Mutating a nanobody against the flagellar protein FliT

The nanobody covers a helical surface of FliT from Methylobacter, where leucines, a methionine and a tryptophan lie among charged and polar side chains. All structures and effects here come from computation, not from experiment.

FliT sequence: MSLSIQQNKLAEIIDFTDKMLGYANAGDWESVDALQRIRDGVITDLFSDSVIVEADFLAEQIRHILKVDKEIMALGWLYRNDLQEQLRKIQQGKSAVKAYSAL

Starting nanobody: QVQLVESGGGSVQPGESLRLSCQASGRLSDVAVMAWYRQAPGKQRELVARILSSRPTKYGDSAWGRFTISRDNTRNTVYLQMTSLNVEDTAVYYCNGVAADDVDPGIVEQYWGRGTQVTVSS

The two are predicted to dock like this:
């Protein structure tokens, strides 16, 4: 794999990462999941061969990806926590109805 | 271990401005998402604004166009600049932080401040 091809793949990974953050912040978790699958494929392709991209530049890009991924994970946690709270309220309502019906 | 302390609340007249501050006693740089929530009497807590460590991003419907969130990691502080305040903005305002662990980002911790009162009355 040539240097220019590796640089293009790395740029794609960064672009997908930034787009995933935008979708996560907008609450579009289906798009986040879809882009993550595509990004994982490009990551696998890039590292399937010896990476000849300059080491300090590669490290900088990896730090960016990891920082953004932590932000996406925090947003995902907030989303899932909100869903669990809504589900808990629904289950509490169902339990109250069952108790009255059993009387 | 991170403690969040809000300040800058108070009583103002409609149309005036306030700036809220949230000071962290701990490693704010490890907190991925910072936010302001508010809770008015008899209402559920709602998102006002949130900011990511990399860029400002989202405002709640009630804050749109009037409020600005910003972050100063060197001062360990998050700000909420509120303008064009009206009576419906009266609430307790809470600072919130969410951090993903550096080693295992699937582990997430949430932090809340004690809140600061904002009262808007003629």
């Amino acid at each position: 794999m040539s240097l220019s091809i590796q640089q293009n793949k790395l740029a794609e990974i960064i672009d997908f990462t930034d787009k995933m953050l935008g979708y996560a912040n907008a609450g579009d978790w289906e798009s986040v999941d879809a882009l993550q699958r595509i990004r994982d494929g490009v990551i696998t392709d890039l590292f399937s061969d010896s990476v000849i991209v300059e080491a300090d530049f590669l490290a900088e890009q990896i730090r960016h990806i990891l920082k953004v991924d932590k932000e996406i994970m925090a947003l995902g946690w907030l989303y899932r926590n909100d869903l669990q709270e809504q589900l808990r309220k629904i289950q509490q309502g169902k339990s109250a109805v069952k108790a009255y019906s059993a009387l | 271990q991170v403690q969040l302390v809000e300040s800058g609340g108070g009583s103002v007249q409609p149309g005036e401005s306030l700036r809220l501050s949230c000071q962290a006693s701990g490693r704010l740089s490890d907190v991925a998402v910072m936010a302001w929530y508010r809770q008015a009497p008899g209402k559920q807590r709602e998102l006002v604004a949130r900011i990511l460590s990399s860029r400002p991003t989202k405002y709640g419907d009630s804050a749109w166009g009037r409020f600005t969130i910003s972050r100063d990691n060197t001062r360990n502080t998050v700000y909420l600049q509120m303008t064009s305040l009206n009576v419906e903005d009266t609430a307790v305002y809470y600072c919130n932080g969410v951090a993903a662990d550096d080693v295992d980002p699937g582990i997430v911790e949430q932090y809340w401040g004690r809140g600061t009162q904002v009262t808007v009355s003629s």

Numbering runs sequentially along each chain, with no antibody scheme. Initially, the nanobody's CDR1 and CDR2 loops meet FliT around L21, N25, E71 and L75, while CDR3 lies across FliT's K70, A74, W77 and L78. Mutations are always in the nanobody, and each variant is compared with the parent sequence, meaning the best design so far.

The first variant changes V to D at position 108, where the CDR3 valine rests against FliT's W77. Predicted binding weakens sharply, and the complex can no longer be modelled with confidence. A charged carboxylate is probably a poor substitute for a hydrophobic group beside the tryptophan ring. The valine stays.

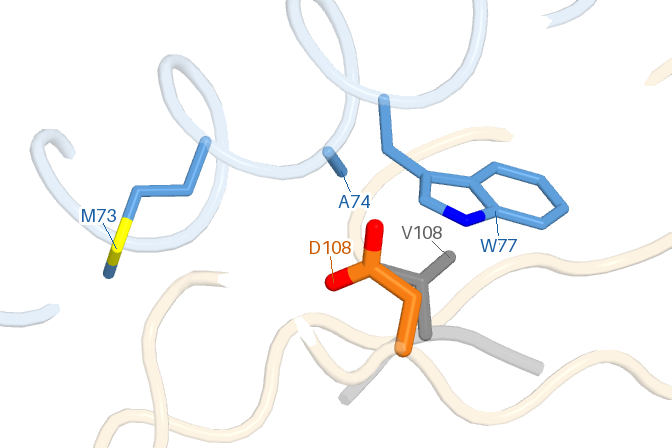
V to D at position 108 near FliT's M73, A74 and W77, with the old side chain gray, the new one orange and target residues blue. These views use one predicted model apiece and draw its polar contacts as dashes; the text counts only contacts that most of the models share.

Also in CDR3, G to T at position 106 replaces a glycine that only grazes FliT's M73. This is predicted to strengthen binding, and it enters the parent sequence. The threonine makes just as little contact, so the interface does not explain the gain. Its branched side chain may restrict a flexible loop.

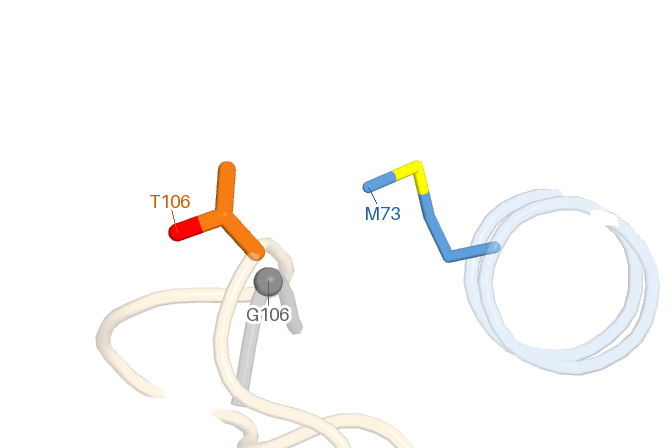
G to T at position 106, beside FliT's M73.

One variant combines R to H at position 50, Y to L at position 59 and D to P at position 102. In CDR2, R50 hydrogen bonds to FliT's N25 and lies against its L75, while Y59 has no lasting contact. D102 in CDR3 forms a salt bridge with FliT's K70. Together the mutations are predicted to weaken binding greatly, and they are dropped. No reliable binding mode emerges. Histidine has less reach than arginine and proline cannot form a salt bridge, but the blame cannot be divided from this result.

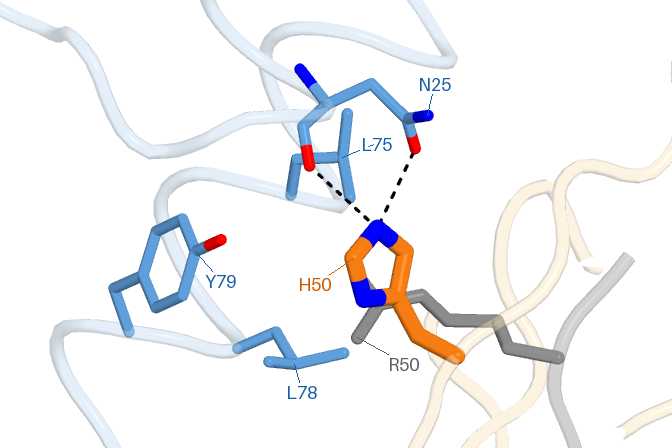
R to H at position 50, with FliT's N25, L75, L78 and Y79.

R to L at position 50 changes only that arginine, the partner of FliT's N25 and L75. The predicted loss of binding is large, and the variant is set aside. The nanobody's placement becomes uncertain. Leucine offers hydrophobic surface, but it is shorter and has no side-chain donor for N25, which may be the problem.

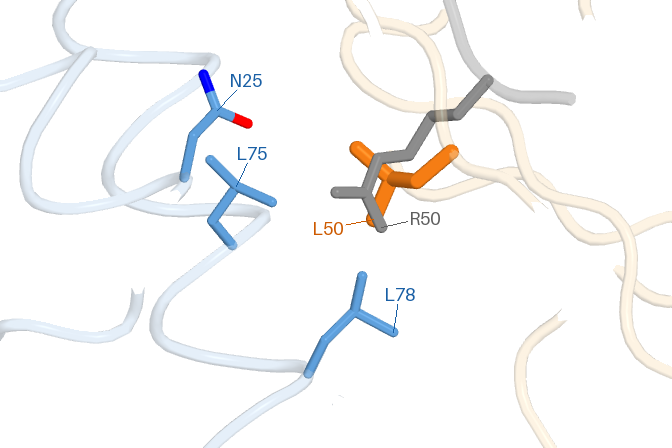
R to L at position 50, with FliT's N25, L75 and L78.

R to M at position 50 swaps the same arginine, with its hold on FliT's N25 and L75, for a long, flexible side chain. This too is predicted to weaken binding severely, so R50 remains. Again there is no trustworthy model of the complex. Methionine resembles the arginine's aliphatic stem, which suggests that the charged, hydrogen-bonding tip is needed as well.

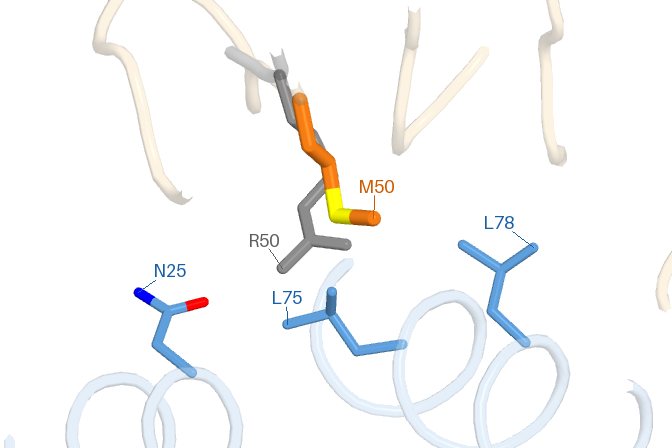
R to M at position 50, with FliT's N25, L75 and L78.

Another combination brings V to I at position 31, P to L at position 105 and V to I at position 108. V31 in CDR1 has no steady partner, P105 in the current parent sits against FliT's M73, and V108 against its W77. The set is predicted to strengthen binding, and all three mutations are carried forward. I31 still makes no regular contact, but L105 spreads over FliT's D69, K70 and M73, and I108 reaches both M73 and W77. The nanobody's V98 also gains contact with W77. Fuller hydrophobic coverage of this helix is a likely reason, though no single mutation can be credited.

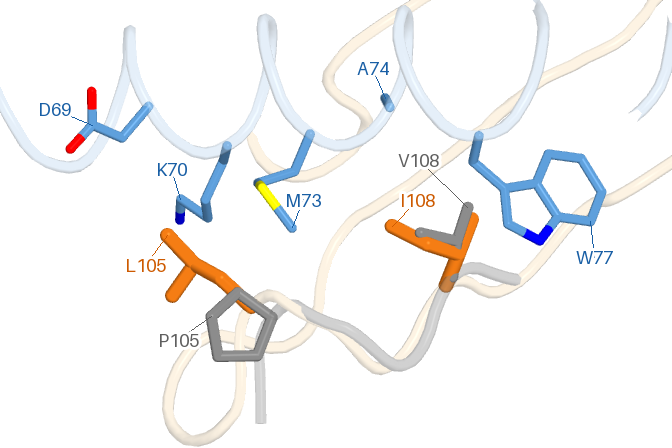
P to L at position 105 and V to I at position 108, with FliT's D69, K70, M73, A74 and W77.

E to S at position 109 alters a CDR3 glutamate with no consistent target contact. Predicted binding strengthens, and the serine joins the parent sequence. It has no steady partner either, so the contacts offer no explanation. Removing a negative charge could help near an acidic target, but that is conjecture.

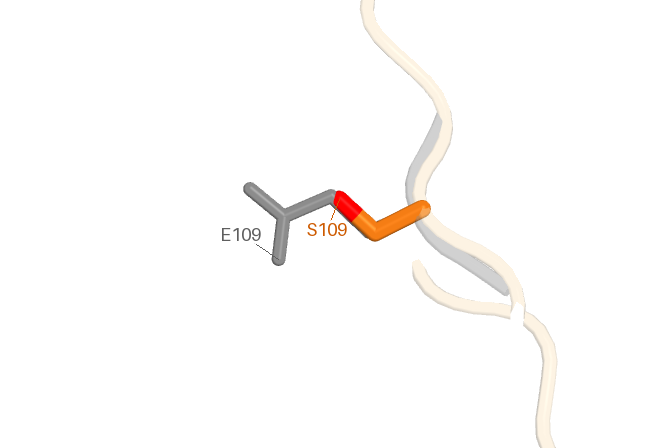
E to S at position 109, with no FliT residue close enough to draw.

T to M at position 106 lengthens a side chain that just brushes FliT's M73. The mutation is predicted to weaken binding and is not kept. The methionine does settle against M73, so added contact is not automatically a benefit. Since threonine outperforms both glycine and methionine, this position may matter more for loop shape than for packing.

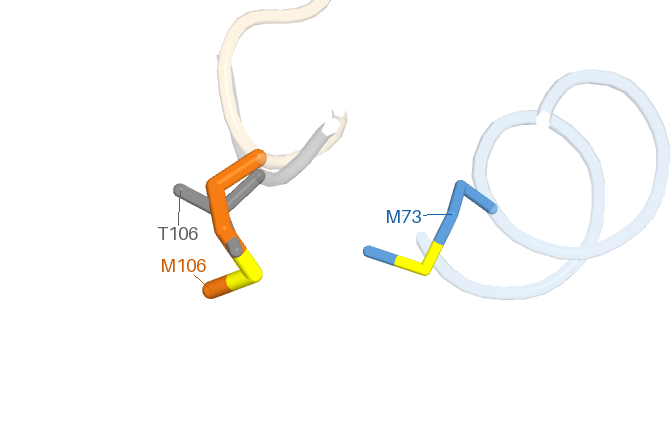
T to M at position 106, beside FliT's M73.

In CDR2, L to P at position 52 replaces a leucine nestled against FliT's L21 and L75. A steep drop in binding is predicted, and the leucine stays. Proline only skims FliT's N25 and E71, and the nanobody's R50 loses a hydrogen bond to N25. The ring probably cannot fill the leucine's space, and it may distort the loop.

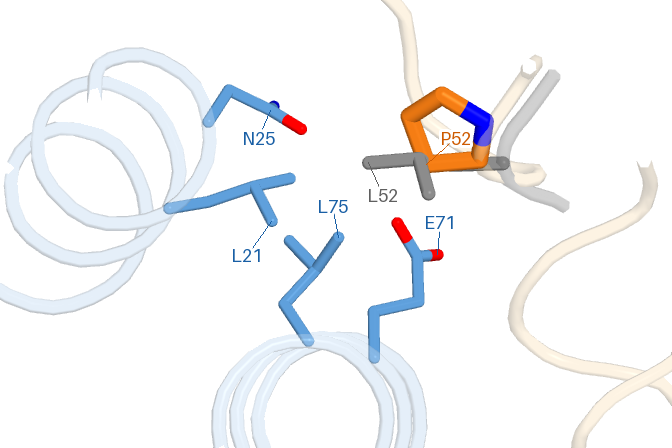
L to P at position 52, with FliT's L21, N25, E71 and L75.

L to M at position 52 puts an unbranched hydrophobic residue in place of that leucine against FliT's L21 and L75. It is predicted to weaken binding, though less than proline, and is discarded. Methionine keeps L75 but trades L21 for N25. The nanobody's V33 picks up FliT's A74, while R50 loses its hydrogen bonds to the side chain and backbone of N25. Leucine's shape seems to fit the hydrophobic patch while leaving the neighbouring arginine undisturbed.

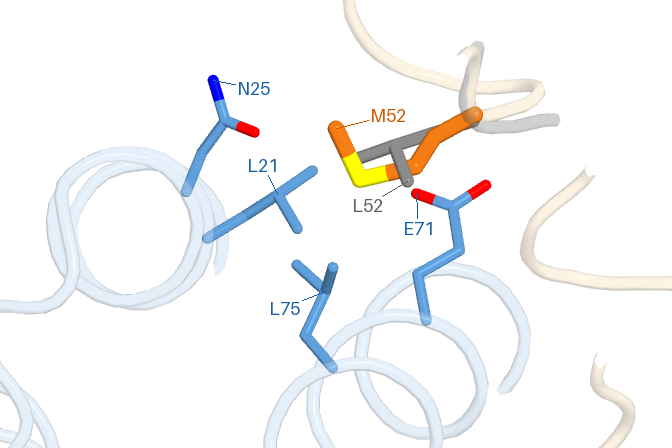
L to M at position 52, with FliT's L21, N25, E71 and L75.

R to G at position 55 removes a CDR2 side chain that forms a salt bridge with FliT's D18 in the starting model but has no stable contact in the current parent. The change is predicted to strengthen binding and is adopted. Glycine makes no steady contact either, leaving the cause unclear. It might let the loop turn more comfortably.

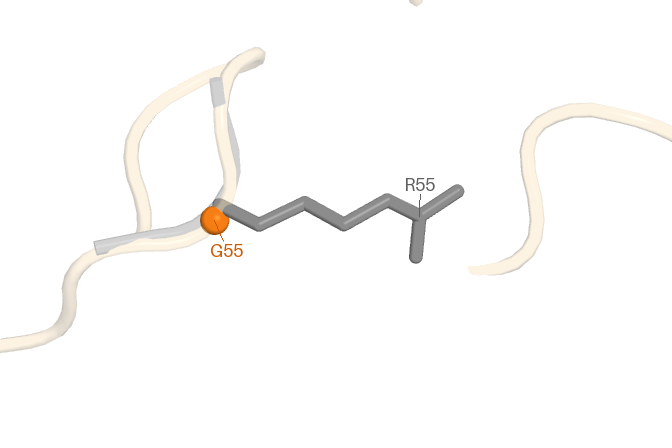
R to G at position 55, with no FliT residue close enough to draw.

In CDR1, A to Y at position 32 enlarges an alanine that sits against FliT's E71. This is predicted to weaken binding drastically, so the parent is unchanged. Tyrosine meets FliT's K70 and A74 instead, while the nanobody's V33 and R50 lose L75 and its V98 loses A74. The ring probably acts as a wedge where the surfaces need to lie close.

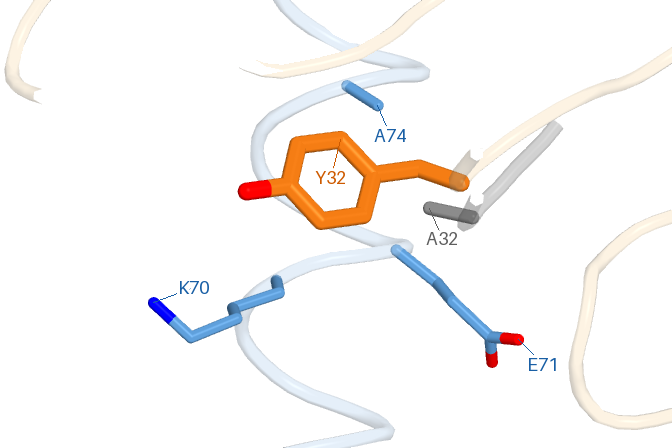
A to Y at position 32, with FliT's K70, E71 and A74.

A further variant groups S to N at position 54, D to S at position 101 and Q to E at position 110. S54 in CDR2 hydrogen bonds to FliT's E71 through backbone and side chain. In CDR3, D101 lightly touches FliT's K70 and Q110 leans on its W77. Weaker binding is predicted, and none of the mutations is retained. N54 merely grazes FliT's L21 and E71, S101 and E110 make the same contacts as their predecessors, and the nanobody's L52 gains FliT's N25. The lost hydrogen bonds are a plausible cause, although the charge changes could contribute.

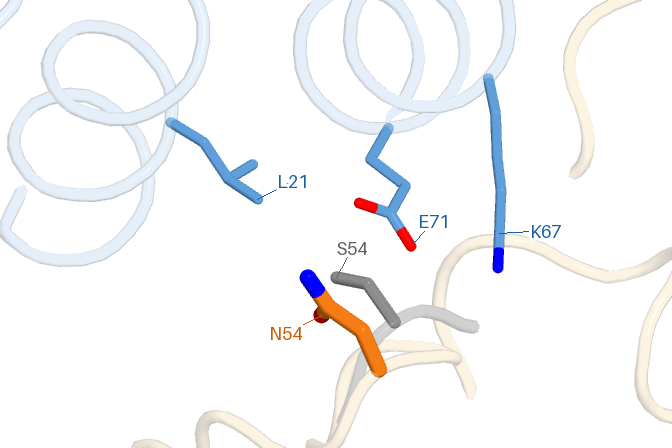
S to N at position 54, with FliT's L21, K67 and E71.

S to N at position 54 is then made alone, replacing the serine whose backbone and hydroxyl both bond to FliT's E71. It is predicted to weaken binding by itself, so S54 stays. The backbone hydrogen bond survives, but the side-chain bond does not. A short hydroxyl apparently suits this carboxylate better than a longer amide.

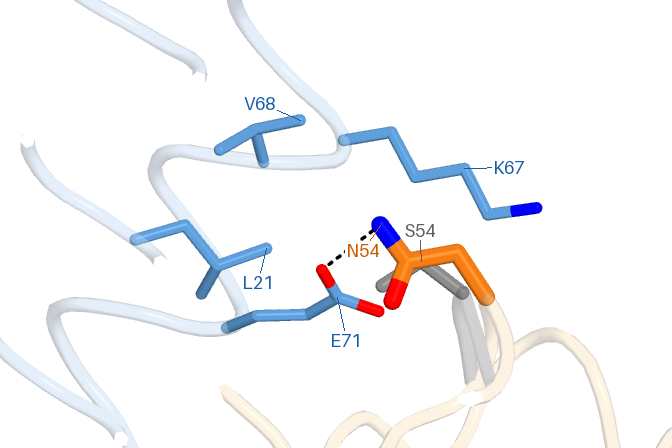
S to N at position 54, with FliT's L21, K67, V68 and E71.

Next door, S to A at position 53 removes the hydroxyl from another serine that bonds to FliT's E71 through backbone and side chain. Predicted binding is essentially unchanged, and the parent keeps its serine. Alanine loses those hydrogen bonds and makes only marginal contact with E71. Perhaps the nanobody's S54 is enough to satisfy the glutamate, so similar-looking bonds need not have equal value.

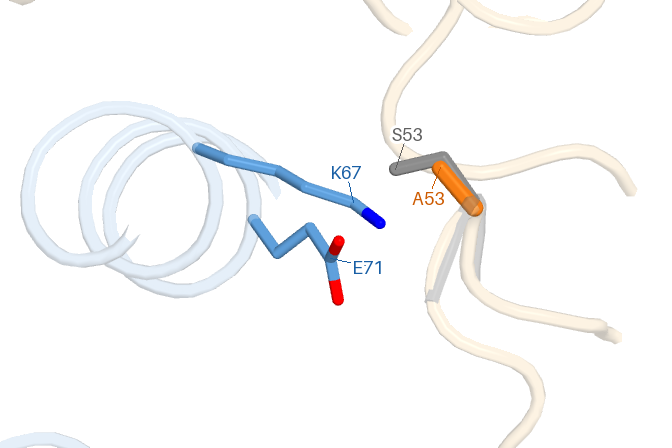
S to A at position 53, with FliT's K67 and E71.

A to Y at position 100 replaces a CDR3 alanine lying against FliT's K70. The mutation is predicted to weaken binding and is left out. Tyrosine keeps that contact and adds a hydrogen bond to the K70 backbone, but the nanobody's A32, V33 and V98 lose FliT's E71, L75 and A74, respectively. As at position 32, extra bulk seems to push neighbouring residues off the helix.

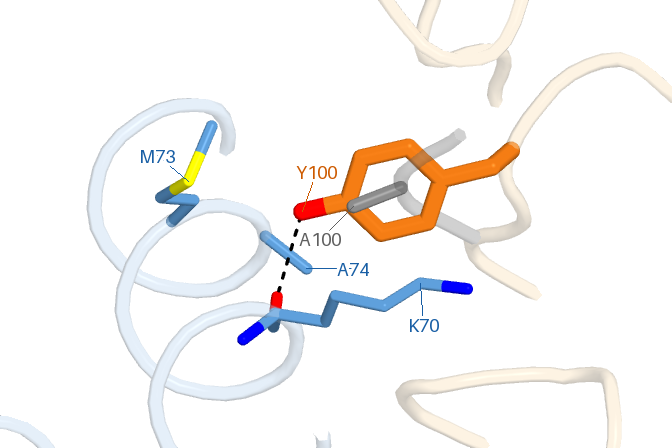
A to Y at position 100, with FliT's K70, M73 and A74.

The best design overall carries I31, G55, L105, T106, I108 and S109. It is predicted to bind much more strongly than the starting nanobody, with a confidently modelled interface.

Final nanobody: QVQLVESGGGSVQPGESLRLSCQASGRLSDIAVMAWYRQAPGKQRELVARILSSGPTKYGDSAWGRFTISRDNTRNTVYLQMTSLNVEDTAVYYCNGVAADDVDLTIISQYWGRGTQVTVSS

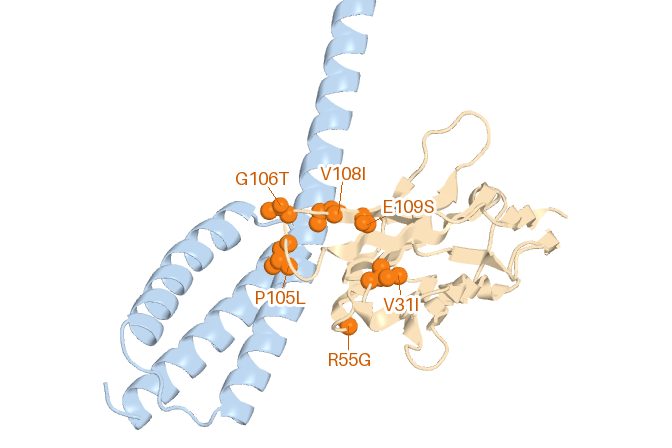
The final complex, with FliT pale blue, the nanobody pale orange and side chains that differ from the start as orange spheres.

For this target, the predictions favor a nanobody with arginine at position 50 to hydrogen bond to FliT's N25, leucine at 52 to cover its L21 and L75, and serine at 54 for its E71. They also favor hydrophobic coverage of FliT's M73, A74, L75, W77 and L78, supplied by the nanobody's V33, V98, L105 and I108. The modelled salt bridge from the nanobody's D102 to FliT's K70 and hydrogen bond from its framework Q44 to FliT's K89 add to the interface, though neither is tested alone. At the margins, the nanobody does better with glycine at 55, threonine at 106 and serine at 109, and it tolerates alanine at 53. The predictions argue against bulky rings at nanobody positions 32 and 100, where alanine fits, against a negative charge at 108, and against substitutions at 50 or 52 that disrupt the hydrogen bonding to FliT's N25.